The target was UPF0235 protein HA254_00105, from Archaea.

Target sequence: MVIDSQNAELDLEIIANSREFGIAGFNPWTNALRVKVKAKPLKGEANREILNGLAEIFGRKTEIIRGEKNRKKRILVKGISWPELKKLIQAIQKT

Starting nanobody, numbered sequentially along the chain: QVQLVESGGGLVQPGRSLRLSCAASGYSIRRFYKAWYRQAPGKQRELVASIYINSLTYYADSVKGRFTISRDNGKNTVYLQMNSLKPEDTAVYYCNVGGDRYWGQGTQVTVSS

Predicted complex (target, then binder):
Amino acid sequence: MVIDSQNAELDLEIIANSREFGIAGFNPWTNALRVKVKAKPLKGEANREILNGLAEIFGRKTEIIRGEKNRKKRILVKGISWPELKKLIQAIQKT
Amino acid sequence: QVQLVESGGGLVQPGRSLRLSCAASGYSIRRFYKAWYRQAPGKQRELVASIYINSLTYYADSVKGRFTISRDNGKNTVYLQMNSLKPEDTAVYYCNVGGDRYWGQGTQVTVSS
């Protein structure tokens, strides 16, 4: 897998107030990733947990580009193309 | 906060092997992207190998077939097995966890006659 100068957009559905942070599923029809977070849906805390946690898993910087105050969000994942990111997400689900 | 401690570097002859270890303390790194980078004097730091939570791996072309990244979640440790070492592999090797988030201080690998 090669470092890529492209970025990818990824839709998220957030499940707040969970026991632990993690990926809870992926819908291949809508390309939405379900993410559970420990934070309550308070301003900023859930978003920071989402961005930090996904960056740690993907090894890429992330930022919210739409839906900052909404449980349905869109993020930018830097340095990876969408086809490669989708492949990574699908491989993560099989674990 | 995670602290990373690399070990296993040293001076070896060409064709020999070394095994690098990176022990993490503080928090579990099980879910994290894990990688080894290296930097030779006067050169840019380069990605050598990486491993994801699902065991998907990547290797730089210069090390494919010779190096193997692995992890032991029970020991909170990531490894780099380096076989058939060449003088061109001489560098400081850095453990990286979580993308730009956590870095070790590095361990020197020198391959020389």
């Amino acid at each position: 897998m090669v470092i890529d100068s492209q970025n990818a957009e990824l839709d998220l559905e957030i499940i707040a107030n969970s026991r632990e942070f993690g990926i809870a599923g992926f819908n291949p029809w809508t390309n939405a990733l379900r993410v559970k977070v420990k934070a309550k849906p308070l301003k900023g805390e859930a978003n920071r947990e989402i961005l930090n946690g996904l960056a740690e898993i993907f090894g890429r910087k992330t930022e919210i580009i739409r839906g900052e105050k909404n449980r349905k969000k869109r993020i930018l994942v830097k340095g990876i193309s969408w086809p490669e990111l989708k492949k990574l997400i699908q491989a993560i689900q099989k674990t | 906060q995670v602290q990373l401690v690399e070990s296993g570097g040293g001076l070896v002859q060409p064709g020999r092997s070394l095994r690098l270890s990176c022990a993490a303390s503080g928090y579990s790194i099980r879910r994290f992207y894990k990688a080894w980078y290296r930097q030779a004097p006067g050169k840019q730091r380069e990605l050598v190998a990486s491993i994801y939570i699902n065991s998907l791996t990547y290797y730089a072309d210069s090390v494919k077939g010779r190096f193997t990244i692995s992890r032991d979640n029970g020991k909170n440790t990531v490894y780099l097995q380096m076989n058939s070492l060449k003088p061109e592999d001489t560098a400081v090797y850095y453990c990286n966890v979580g993308g730009d988030r956590y870095w070790g201080q590095g361990t020197q690998v020198t391959v020389s006659s």

All structures and outcomes here were predicted, with no binding measurements behind them.

The first design carried D100L in the binder's CDR3, and the modelled interaction got weaker. Asp100 had formed a salt bridge with the target's Lys61, which leucine cannot do. The variant had no dependable pose, but losing that charge pair was a likely cause.

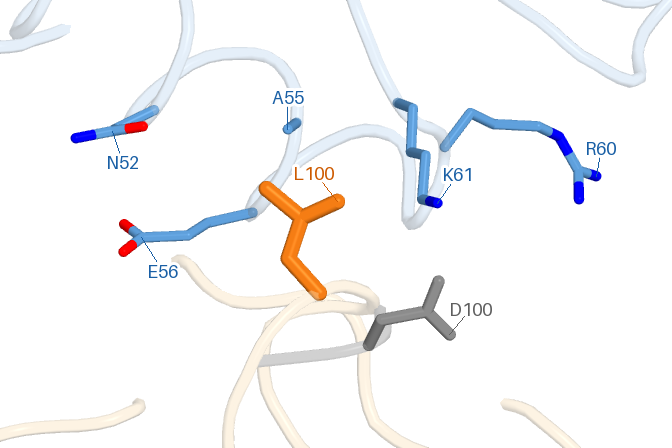
D100L overlaid on the earlier pose near target Lys61, with the old side chain gray, the new one orange and target residues blue. Dashes in these pictures mark polar contacts in a single prediction; a bond that most other predictions lack is treated as absent in the text.

Y52A with Y58N, both in CDR2, was predicted to destabilize the complex. Binder Tyr52 had rested against the target's Phe58 and Leu88, while binder Tyr58 only grazed target Met1. No clear binding mode emerged. Stripping a ring from that hydrophobic patch seemed the costlier swap, though neither was tested alone.

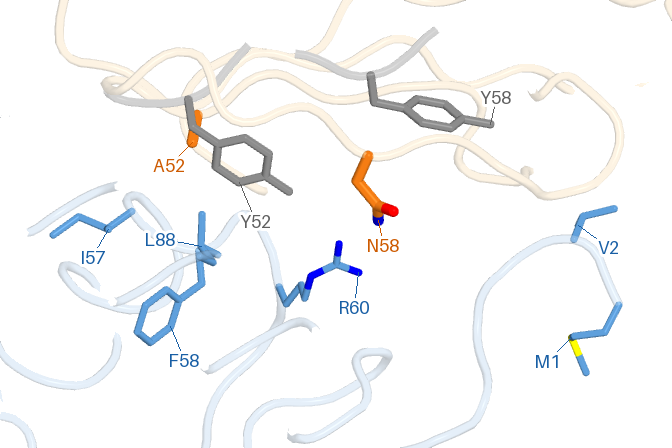
Y52A and Y58N with target Met1, Phe58 and Leu88.

Pairing N54W in CDR2 with G99A in CDR3 weakened the modelled interaction. Binder Asn54 had hydrogen-bonded to the backbone of target Ala91 and lain against Ile92 and Thr95; binder Gly99 had brushed target Gly59. Both swaps added bulk, but with the new placement uncertain, neither could be singled out.

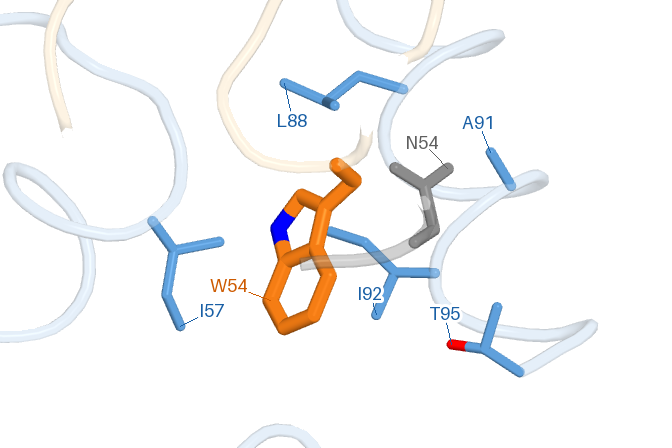
N54W with target Ala91, Ile92 and Thr95.

R31V in CDR1, together with Y52D, gave a weaker predicted interaction. Binder Arg31 had made a salt bridge to target Glu56 and leaned on Ile57. Valine removed that charge, while aspartate put a carboxylate where a ring had met target Phe58 and Leu88. Either could have hurt, and the model found no convincing arrangement.

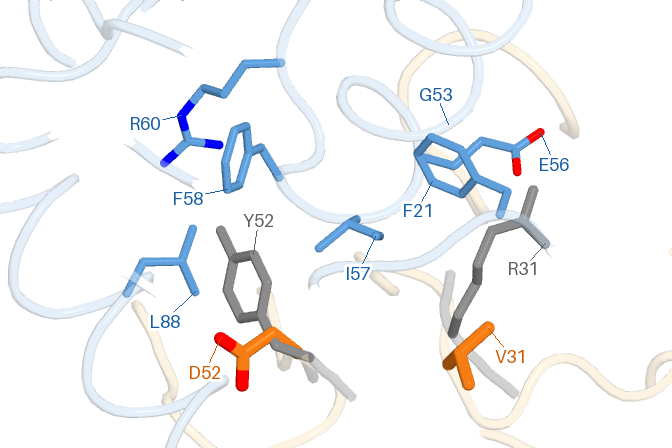
R31V and Y52D with target Glu56, Ile57, Phe58 and Leu88.

The modelled interaction also got weaker with Y52F and L56W. Phenylalanine kept the binder's ring at 52 but lacked the hydroxyl, and tryptophan enlarged a CDR2 side chain that had just reached target Leu88. The pose was unresolved, so either a need for the hydroxyl or crowding at binder position 56 remained possible.

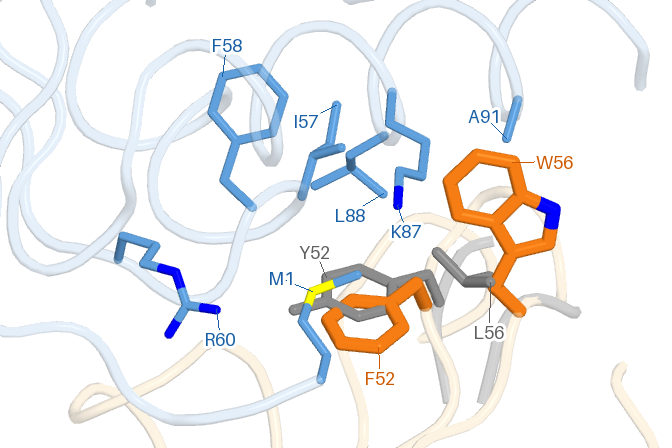
Y52F and L56W overlaid on the earlier pose near target Phe58 and Leu88.

On its own, R101Y in CDR3 was predicted to destabilize the complex. Binder Arg101 had formed a salt bridge with target Glu56, an acidic residue on a helix. Although the variant could not be placed reliably, the result suggested that a neutral ring was a poor substitute for positive charge there.

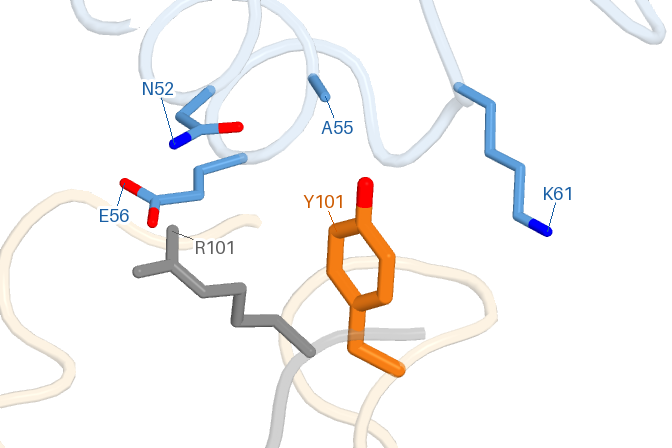
R101Y with target Asn52 and Glu56.

G98K, also in CDR3, made the modelled interaction weaker. Binder Gly98 had skimmed target Ala55 and Glu56. Lysine might have paired with the glutamate, but no trustworthy pose resulted. Perhaps there was no room for it, or the loop needed glycine's backbone freedom.

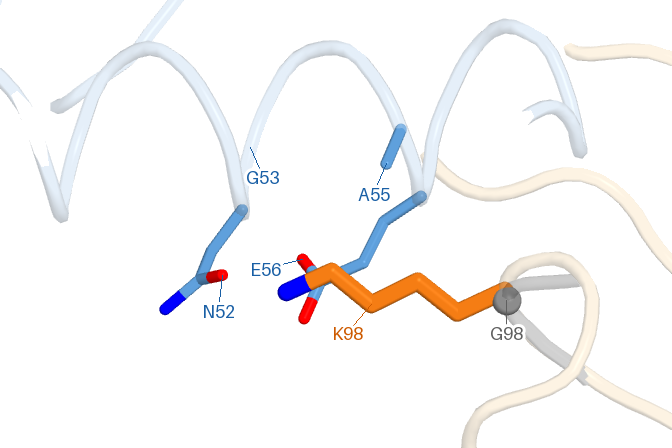
G98K overlaid on the earlier pose near target Ala55 and Glu56.

N54Y left the modelled interaction about the same. The binder's new tyrosine lay against target Thr95, giving up the hydrogen bond to Ala91 and the contact with Ile92. Elsewhere, binder Asp100 lost its salt bridge to target Lys61. The contacts did not explain why these losses cost so little, but neither polar interaction appeared indispensable.

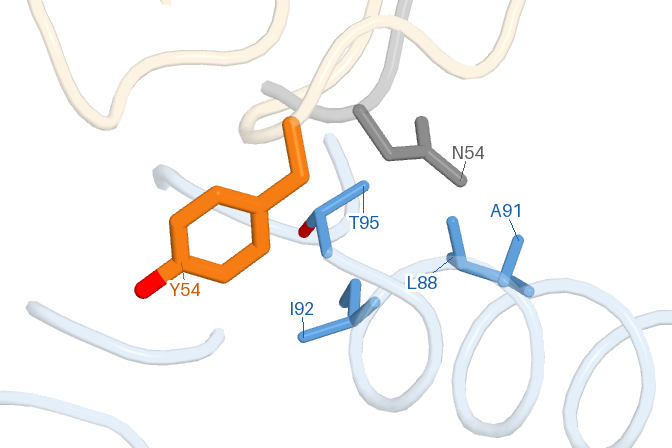
N54Y with target Ala91, Ile92 and Thr95.

With F32M in CDR1, the modelled interaction got stronger, and this design became the current lead. Binder Met32 packed against target Glu56, just as Phe32 had. The gain therefore did not come from a new partner; a flexible chain may simply have fitted the glutamate's aliphatic stem better than a rigid ring.

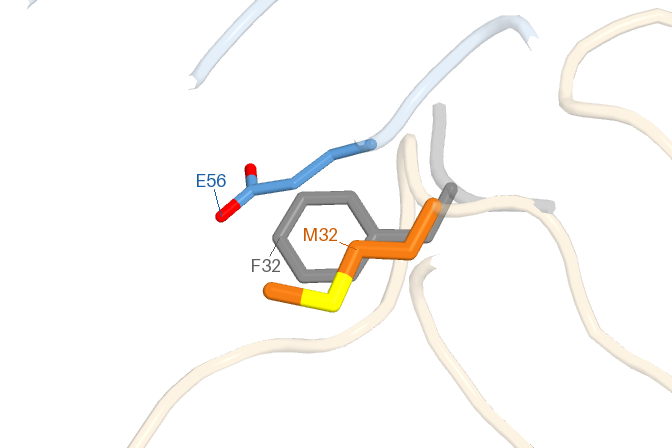
F32M with target Glu56.

Adding Y33R and G98E to the current lead was predicted to destabilize the complex greatly. Binder Tyr33, in CDR1, had contacted target Met1 and Gly59, and its backbone had hydrogen-bonded to the backbone of Glu56. Arginine could in principle keep that bond, but not the ring's flat surface. Glutamate at binder position 98 added both bulk and like charge near target Glu56. With no settled pose, the effects could not be separated.

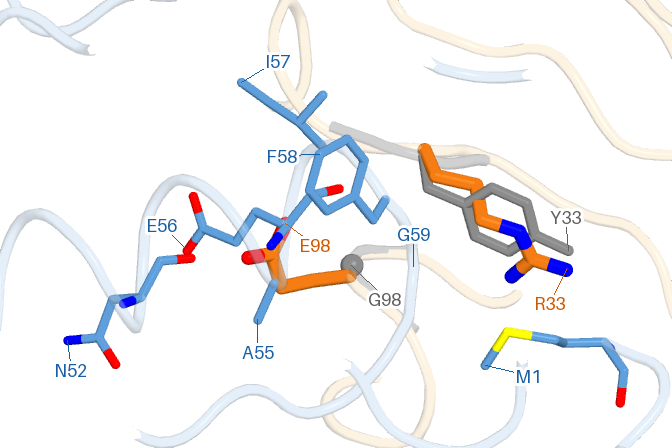
Y33R and G98E overlaid on the earlier pose near target Met1, Glu56 and Gly59.

I53V and N54G in CDR2 made the modelled interaction much stronger, and both were carried forward. In the current lead, binder Ile53 had held no consistent contact, whereas Val53 settled against target Ile92. Gly54 surrendered the hydrogen bond to target Ala91 and only skirted Ala91, Ile92 and Thr95, while binder Leu56 now packed against target Leu88. The smaller pair may have let the loop seat its hydrophobic side chains more snugly on this helix, though the credit could not be divided.

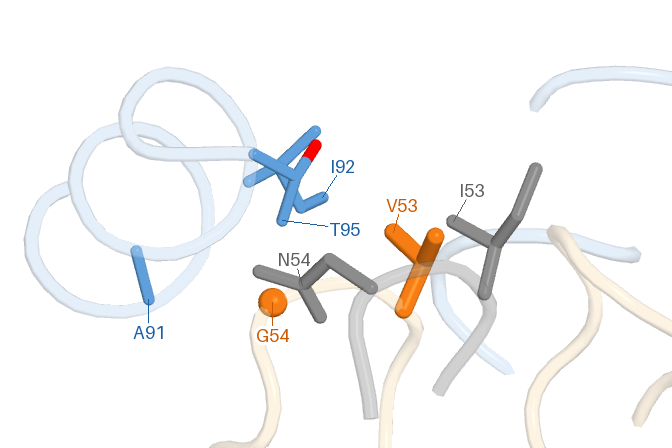
I53V and N54G with target Ala91, Ile92 and Thr95.

G98L alone sharply weakened the modelled interaction. Binder Gly98 had still been in glancing contact with target Ala55 and Glu56, and the leucine variant had no well-defined pose. Positive, negative and hydrophobic replacements had now all fared worse, the negative one alongside another swap. That pointed to limited space or backbone geometry rather than charge.

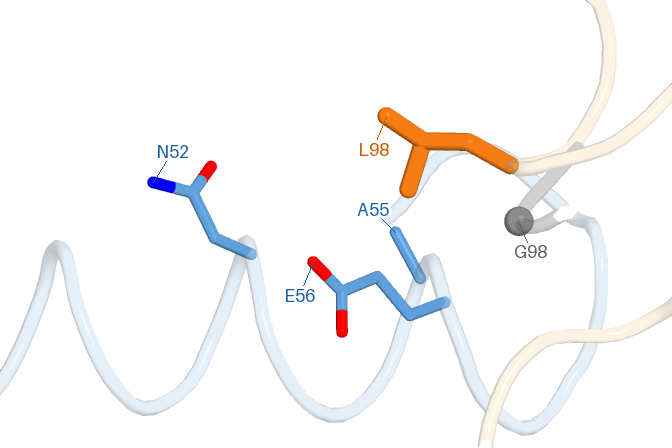
G98L with target Ala55 and Glu56.

Y58F made no appreciable difference to the modelled interaction, and the current lead kept its tyrosine. Either ring at binder position 58 rested on target Met1, so the hydroxyl apparently contributed little.

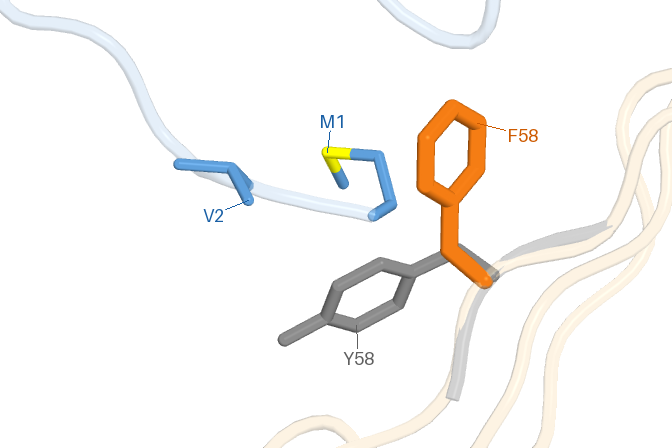
Y58F with target Met1 and Val2.

A much weaker modelled interaction followed from M32Y with Y52S. Binder Tyr52 had by now combined its packing on target Phe58 and Leu88 with a hydrogen bond to Arg60, and serine was probably too short to do either. Tyrosine at binder position 32 restored a ring beside target Glu56, where methionine had outperformed phenylalanine. Both were plausible liabilities, but the variant's placement was too uncertain to tell.

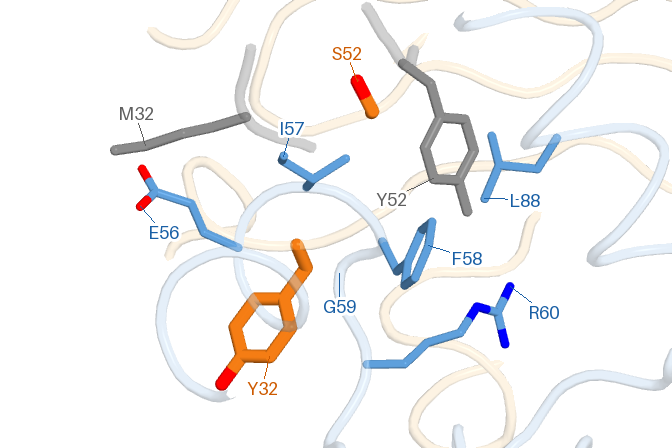
M32Y and Y52S with target Glu56, Phe58, Arg60 and Leu88.

Y27R in CDR1 with R101K in CDR3 was predicted to stabilize the complex, giving a new current lead. Binder Tyr27 had lacked a lasting target contact, but Arg27 formed a salt bridge with target Glu56. Binder Lys101 kept the arginine's salt bridge and packing with Glu56, while losing its hydrogen bond and packing with target Asn52. The added charge pair was an appealing explanation, although the swaps were not tested separately.

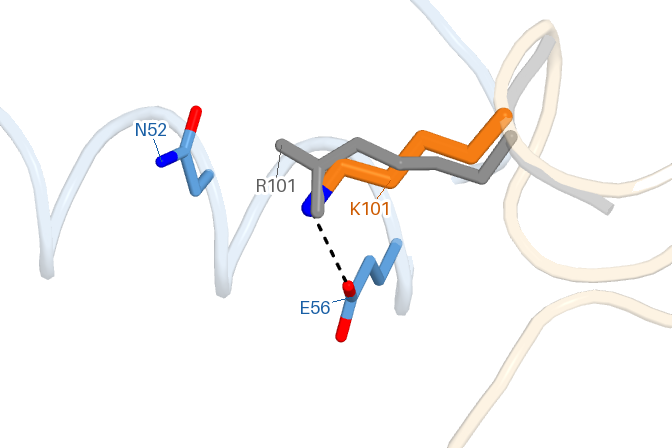
R101K with target Asn52 and Glu56.

Combining M32R with Y58L was predicted to destabilize the complex severely. Binder Arg32 did form a salt bridge with target Glu56, but Arg27 lost its own, and binder Arg31 lost a hydrogen bond to the backbone of target Phe21. Binder Leu58 touched target Met1 without reaching Val2, as the tyrosine had done in the current lead. New contact between binder Tyr33 and target Phe58 did not compensate. The arginines may have competed for the same carboxylate, though the lost ring could also have mattered.

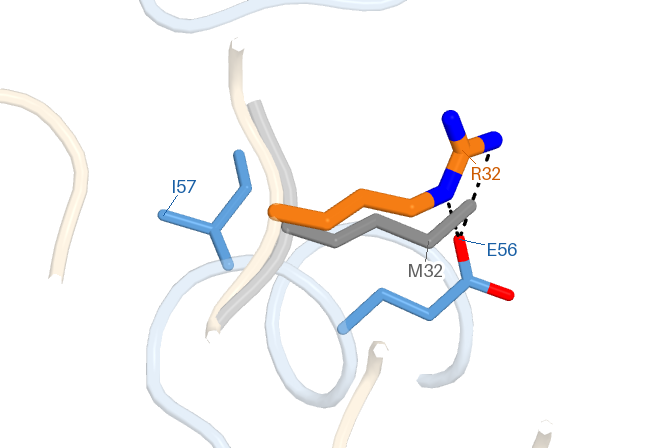
M32R with target Glu56 and Ile57.

The best design overall was the one that added Y27R and R101K to F32M, I53V and N54G. Its modelled interaction was much stronger than that of the starting nanobody, and its interface was predicted with confidence.

Final sequence: QVQLVESGGGLVQPGRSLRLSCAASGRSIRRMYKAWYRQAPGKQRELVASIYVGSLTYYADSVKGRFTISRDNGKNTVYLQMNSLKPEDTAVYYCNVGGDKYWGQGTQVTVSS

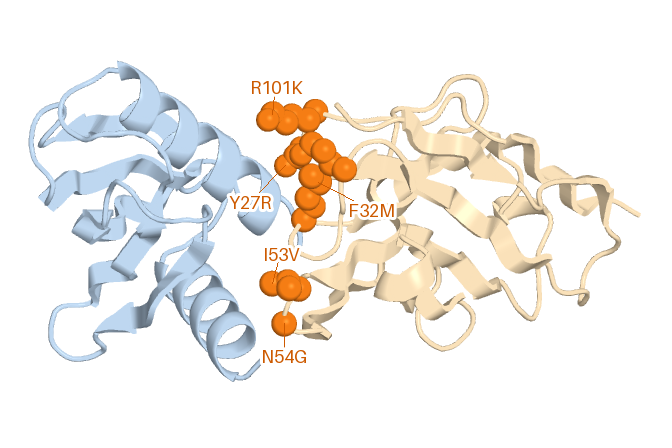
The whole final complex, with the target pale blue, the binder pale orange and side chains that differ from the start as orange spheres.

The predictions favored a binder organized around target Glu56. That meant positive side chains at binder positions 27 and 101, a flexible methionine at 32 for packing, and the backbone hydrogen bond from Tyr33. Nearby, binder Arg31 reached the backbone of target Phe21, and an acidic residue at binder position 100 suited target Lys61.

The rest of the modelled interface was largely hydrophobic. It favored binder Tyr52 against target Met1, Phe58 and Leu88, with a hydrogen bond to Arg60, and an aromatic ring at binder position 58 by target Met1. In CDR2, the compact Val53 and Gly54 pair worked well, with Val53 on target Ile92 and binder Leu56 on target Leu88.

The predictions argued most directly against adding a side chain at binder Gly98 or putting leucine at 100 or tyrosine at 101. Replacing Tyr52 and crowding another arginine in at 32 also looked unfavorable, though that evidence came only from paired swaps.